Biochemist: The target is an HTH cro/C1-type domain-containing protein from Clostridium.

Its sequence is: MNDLECSEFCKIIKCMKKTLWLWEFDRIIPHPNSIKKICDNFNVKLEYFDYYYKWYFSDYEKAFLKWKNKNNFSYEECALILNTYASTLSSFVHKKYKPSYEFYMKLKENGIIQN

The starting minibinder is: PPPLSPEARDMIRELARLYSEQPSPAIRSLLRELIEAMAAGSDPEEVMEIAAELRRAVEEARIDPSTRREFRRILMRIIFYLAFLMLRRRRRRR

Structural biologist: The structures and binding effects here all come from a model, so experiments might show something different.

Biochemist: The starting binder is our template. What does p.Arg88Lys do, in the binder's fourth helix?

Structural biologist: Arg88 forms a salt bridge with target Glu5. The swap is predicted to impair binding, and the model cannot place the binder reliably. Lysine keeps the charge, so arginine's reach or its broad guanidinium group may matter.

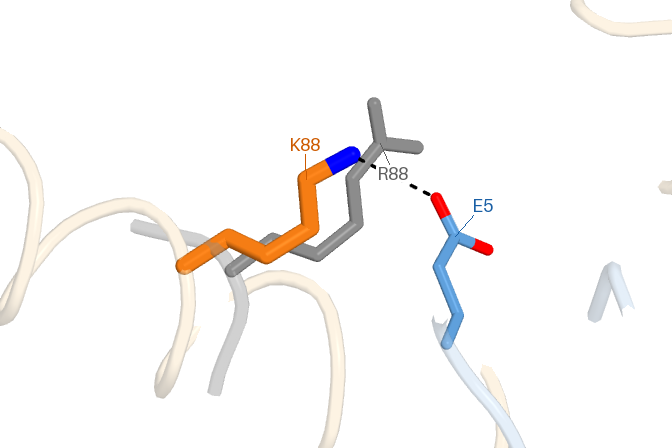
The p.Arg88Lys swap near target Glu5, with the old side chain gray, the new one orange and target residues blue. Dashes in these pictures mark polar contacts in a single prediction; the text goes by what most predictions agree on, which may be fewer bonds.

Biochemist: And p.Arg77Lys, in the same helix?

Structural biologist: Arg77 rests against target Phe25. Predicted affinity decreases, with no dependable binding arrangement. Arginine's flat end may suit an aromatic neighbor better than lysine's amine does.

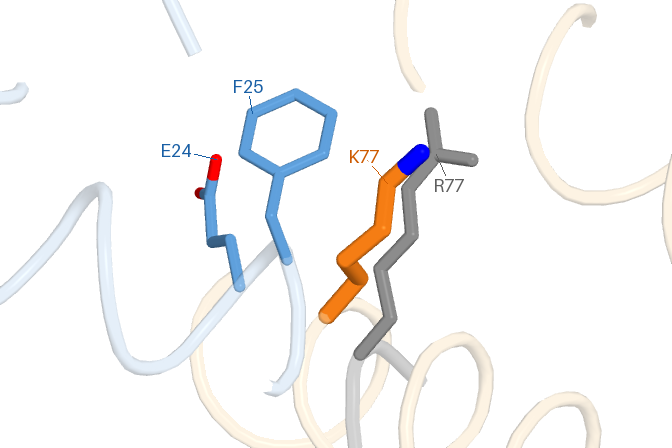
The p.Arg77Lys swap with target Glu24 and Phe25.

Biochemist: What about p.Phe84Leu?

Structural biologist: Binder Phe84 lies against target Met1, Glu5 and Phe9. Leucine is expected to hurt, and the binder's position becomes uncertain. It may give up the ring's packing without offering any interaction in return.

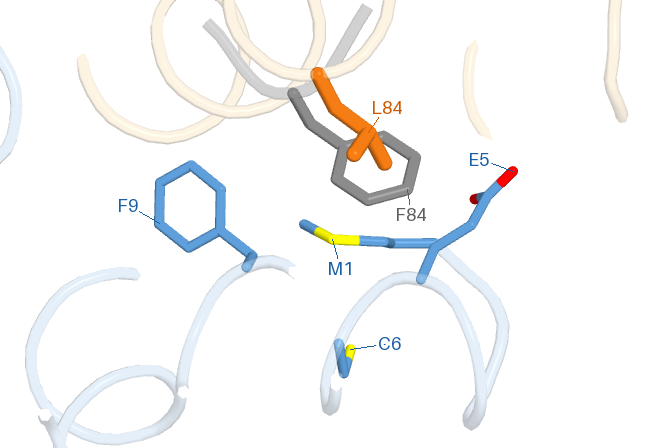
The p.Phe84Leu swap with target Met1, Glu5, Cys6 and Phe9.

Biochemist: How does p.Arg77Ile fare?

Structural biologist: This again replaces the arginine beside target Phe25, and it is predicted to be harmful. No trustworthy pose emerges. Together with the lysine result, it suggests that neither charge nor hydrophobicity alone can stand in for arginine here.

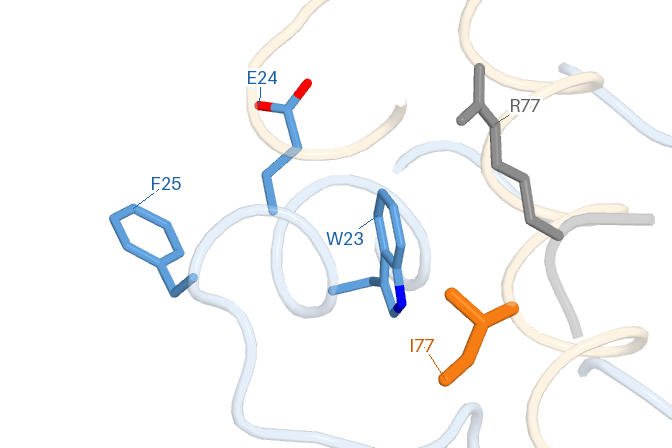
The p.Arg77Ile swap with target Trp23, Glu24 and Phe25.

Biochemist: What happens with p.Met86Phe and p.Leu87Thr together?

Structural biologist: In the fourth helix, Met86 touches target Val44, while Leu87 meets target Glu8, Phe9, Ile12 and Phe42. The pair is predicted to destabilize the complex, leaving the new contacts unresolved. Threonine may be too small and polar for that mostly greasy patch, but either swap could be responsible.

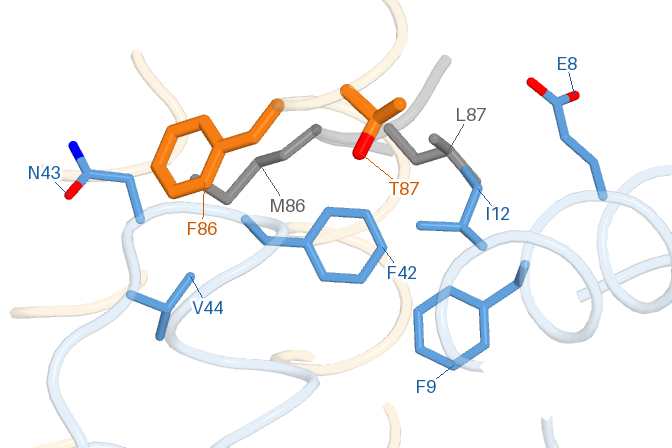
The p.Met86Phe and p.Leu87Thr swaps with target Glu8, Phe9, Ile12, Phe42 and Val44.

Biochemist: And p.Phe80Ser?

Structural biologist: Binder Phe80 nestles among target Leu20, Trp23, Glu24, Ile38 and Phe49. Serine is predicted to impair binding, and the model finds no convincing fit. A small hydroxyl side chain probably leaves this largely hydrophobic pocket unfilled.

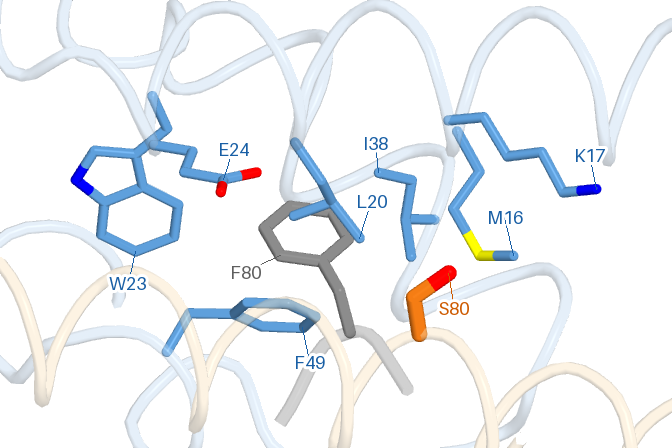
The p.Phe80Ser swap with target Leu20, Trp23, Glu24, Ile38 and Phe49.

Biochemist: What does the design with p.Tyr19Glu and p.Glu49Asp do?

Structural biologist: Tyr19, in the binder's first helix, has no consistent target contact. Glu49, in its third, hydrogen-bonds to target Tyr48 and leans against it. Predicted affinity increases, so this design becomes the template. Asp49 keeps the hydrogen bond but loses the packing, and Glu19 still makes no lasting contact. That doesn't explain the gain, and neither swap can be credited alone.

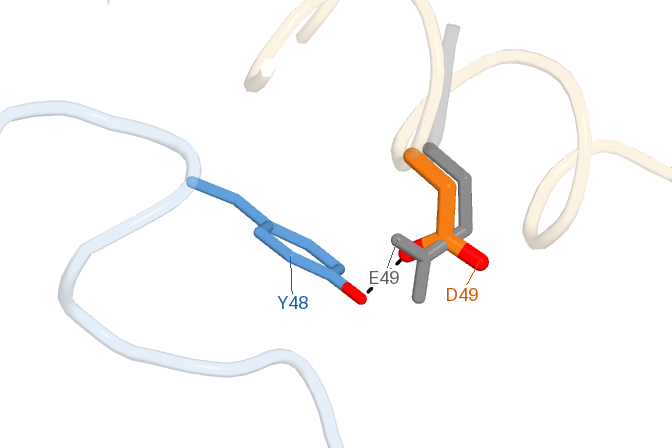
The p.Glu49Asp swap with target Tyr48.

Biochemist: On that template, what about p.Arg72Phe?

Structural biologist: Arg72, in the fourth helix, lies against target Asp26 and forms salt bridges with both it and Asp50. The swap is predicted to destabilize the complex severely, and the binder has no reliable placement. A neutral ring cannot pair with those carboxylates, which likely accounts for the loss.

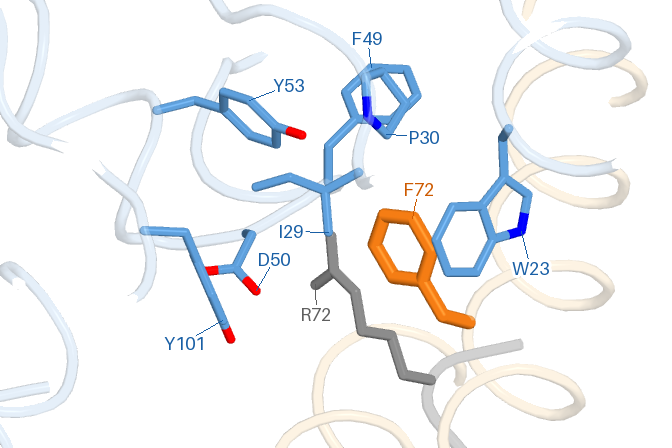
The p.Arg72Phe swap with target Trp23, Ile29, Pro30, Phe49 and Asp50.

Biochemist: How about p.Phe84Lys?

Structural biologist: In this template, Phe84 touches target Met1, Glu5, Phe9, Leu20 and Glu24. Lysine is predicted to improve binding greatly, and it is carried forward. Lys84 still lies along Met1 and Phe9 and adds a salt bridge to Glu24. Binder Leu85 picks up Met1, while binder Phe80 loses a contact with Phe9. The site seems to suit a long nonpolar stem with a positive tip, a combination leucine lacks.

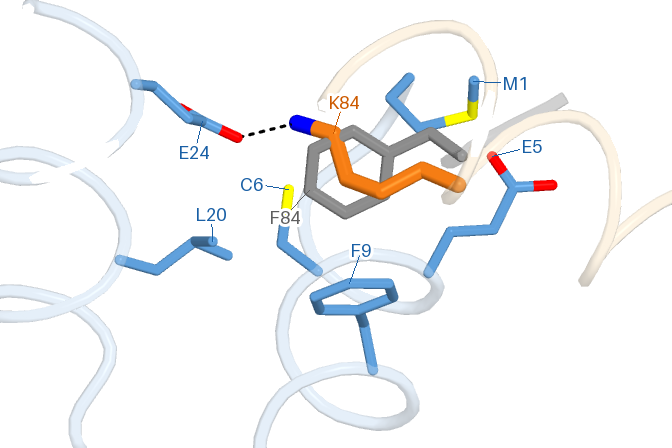
The p.Phe84Lys swap with target Met1, Glu5, Phe9, Leu20 and Glu24.

Biochemist: And p.Ile79Met?

Structural biologist: Binder Ile79 sits against target Tyr48 and Phe49. Methionine is expected to help, and it joins the template. It touches the same two rings, perhaps fitting them better because it is unbranched and flexible. Elsewhere, binder Phe80 regains target Phe9, while Arg72 loses its packing against target Asp26 and Leu85 leaves target Met1.

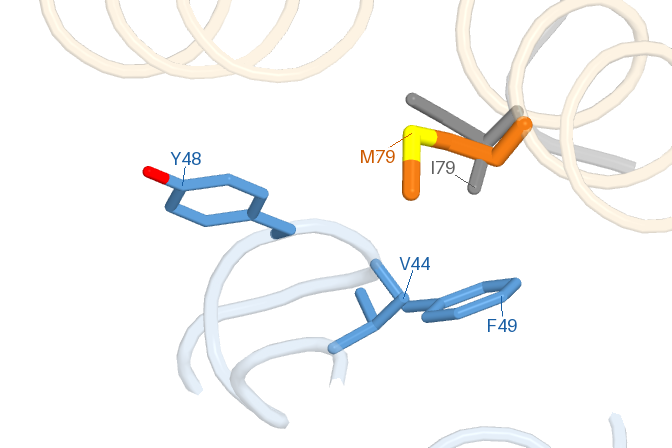
The p.Ile79Met swap with target Val44, Tyr48 and Phe49.

Biochemist: What does p.Met76Thr do, about a helical turn away?

Structural biologist: Binder Met76 contacts target Phe49. The swap is predicted to be harmless but no real help, so the template stays. Threonine only grazes target Trp23, Glu24 and Asp26, suggesting that the methionine's contact contributes little.

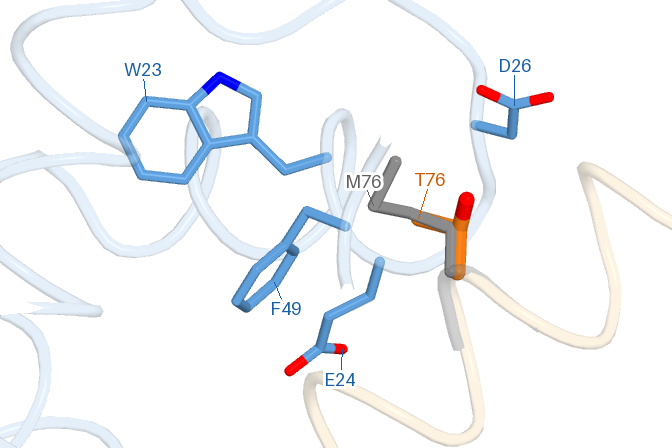
The p.Met76Thr swap with target Trp23, Glu24, Asp26 and Phe49.

Biochemist: And p.Arg55Leu, in the binder's third helix?

Structural biologist: Arg55 hydrogen-bonds to the backbone of target Glu47 and Phe49, and also rests on Phe49. Predicted affinity decreases. Leucine makes only glancing contact with the target from Glu47 to Asp50, and its side chain cannot donate hydrogen bonds, which is probably the cost.

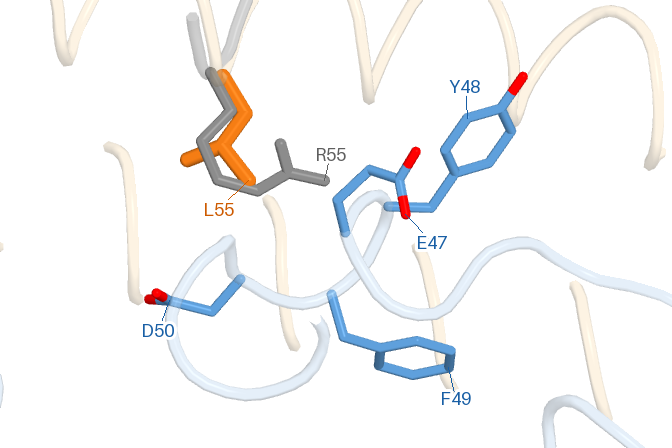
The p.Arg55Leu swap with target Glu47, Tyr48, Phe49 and Asp50.

Biochemist: What about p.Ala52Leu with p.Lys84Asn?

Structural biologist: Ala52, in the third helix, touches target Tyr48. Lys84 lies along target Met1 and Phe9 and pairs with Glu24. This design is predicted to be very harmful. Leu52 still meets Tyr48, while Asn84 touches Met1 and hydrogen-bonds to target Glu5, with no salt bridge. Binder Arg88 gains packing against Glu5, and Arg77 loses target Phe25. The missing charge pair is a plausible cause, though the bulkier Leu52 may contribute.

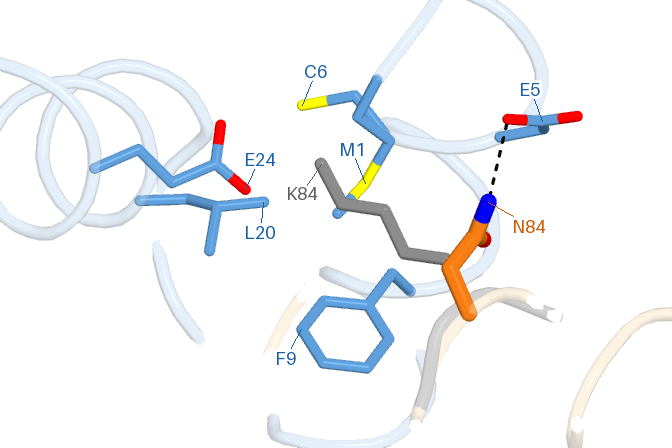
The p.Lys84Asn swap with target Met1, Glu5, Phe9 and Glu24.

Biochemist: And p.Ser29Ala with p.Lys84Asp?

Structural biologist: Ser29, in the binder's second helix, has no regular target partner, and Lys84 has the contacts just described. The combination is predicted to impair binding. Ala29 remains out of contact, but the binder shifts, with Asp84 touching target Ile13 and pairing with target Lys17. Binder Glu7 also pairs with Lys17, and Met76 reaches target Leu20. Phe80 trades target Phe9 and Trp23 for Met16, and Arg77 leaves Phe25. Repulsion between Asp84 and target Glu24 could drive the shift, although the swaps aren't tested separately.

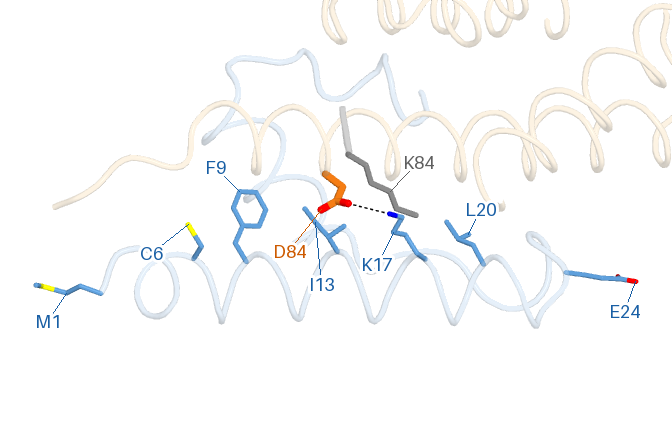
The p.Lys84Asp swap with target Met1, Phe9, Ile13, Lys17 and Glu24.

Biochemist: How does p.Leu87Gly turn out?

Structural biologist: Binder Leu87 contacts target Glu8, Phe9, Ile12 and Phe42. Glycine is expected to hurt. It scarcely reaches Ile12 and Phe42, and binder Arg77 loses target Phe25, though Arg88 gains packing against Glu5. Removing the side chain likely uncovers the hydrophobic patch and may loosen the helix, in keeping with the earlier design containing Thr87.

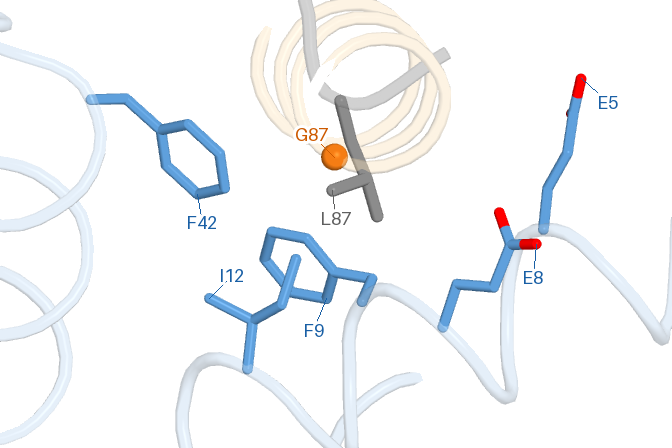
The p.Leu87Gly swap with target Glu8, Phe9, Ile12 and Phe42.

Biochemist: What about p.Ala83Leu?

Structural biologist: Ala83, in the fourth helix, touches target Phe9 and Phe42. Leucine is predicted to stabilize the complex, and this design becomes the template. Leu83 keeps both contacts and reaches target Ile38 and Phe49, apparently filling space that alanine leaves empty. Other binder residues adjust: Lys84, Met86 and Leu87 lose target Phe9, Val44 and Ile12, respectively, while Arg55 gains packing against Asp50 and Arg91 against Glu5.

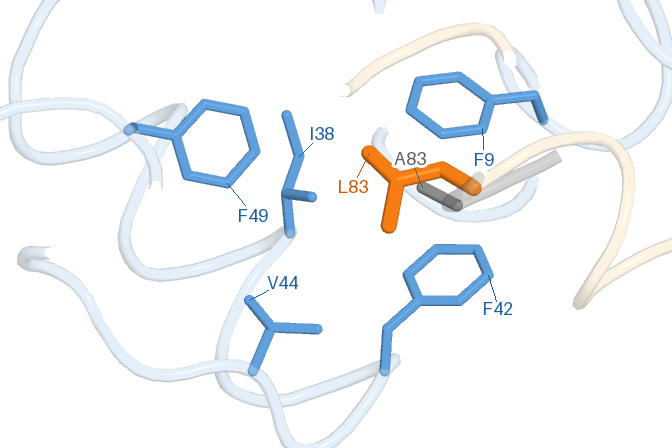
The p.Ala83Leu swap with target Phe9, Ile38, Phe42, Val44 and Phe49.

Biochemist: And p.Leu30Ala?

Structural biologist: Leu30, in the binder's second helix, makes no sustained contact with the target. Predicted affinity is essentially unchanged, and the template keeps leucine. Alanine makes no such contact either, which probably explains the indifference.

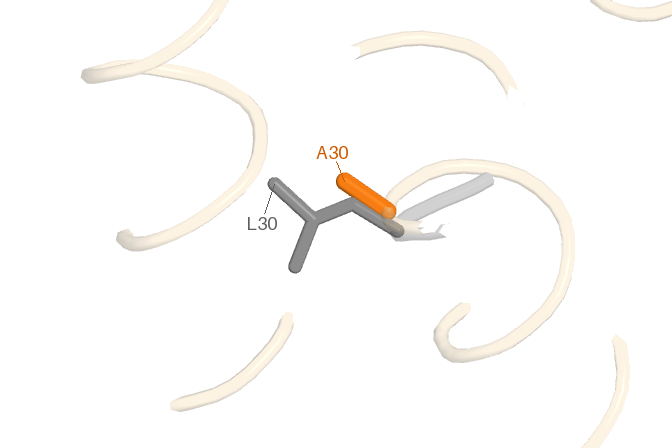
The p.Leu30Ala swap, with no target residue near enough to draw.

Biochemist: What does p.Ser42Ala do?

Structural biologist: Binder Ser42 is in a loop, with no stable target contact. The swap is predicted to be neutral and isn't kept. Ala42 also stays clear of the target. Binder Leu87 regains target Ile12 and Arg55 loses its packing against Asp50, with no apparent net effect.

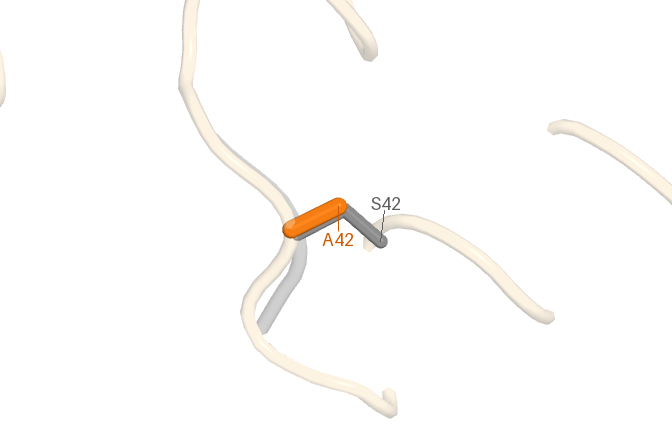
The p.Ser42Ala swap, with no target residue close enough to show.

Biochemist: Which design is best overall?

Structural biologist: The one carrying p.Tyr19Glu, p.Glu49Asp, p.Ile79Met, p.Ala83Leu and p.Phe84Lys. It is predicted to bind far better than the starting binder, and the model is confident about its interface.

Its sequence is: PPPLSPEARDMIRELARLESEQPSPAIRSLLRELIEAMAAGSDPEEVMDIAAELRRAVEEARIDPSTRREFRRILMRIMFYLLKLMLRRRRRRR

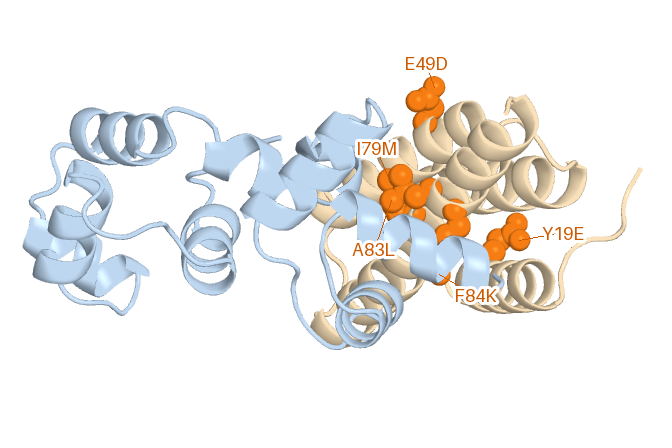
The final complex, with the target pale blue, the binder pale orange and side chains that differ from the start as orange spheres.

Biochemist: So what does this target want from a binder?

Structural biologist: The predictions favor a helix with a hydrophobic center flanked by long, positive side chains. Binder Phe80 and Leu83 fill the surface formed by target Phe9, Leu20, Trp23, Ile38, Phe42 and Phe49. Beside them, flexible Met79 fits against target Tyr48 and Phe49, and Leu87 covers target Glu8 and Phe9.

Around that center, the favored pairings are binder Lys84 with target Glu24, Arg72 with Asp26 and Asp50, and Arg88 with Glu5. Binder Arg77 lies against target Phe25. From the third helix, Arg55 hydrogen-bonds to the target's backbone and Asp49 to target Tyr48. Binder Glu59, Arg90 and Arg91 add polar contacts, though no swap tests their importance.

The predictions argue against shrinking binder residues 80 or 87, replacing the arginines at 55 or 72 with hydrophobic residues, or assuming that lysine can serve for arginine at 77 or 88. They also disfavor the designs with a short neutral or acidic residue at 84. Positions 30, 42 and 76 tolerate the smaller side chains tried, but gain nothing from them.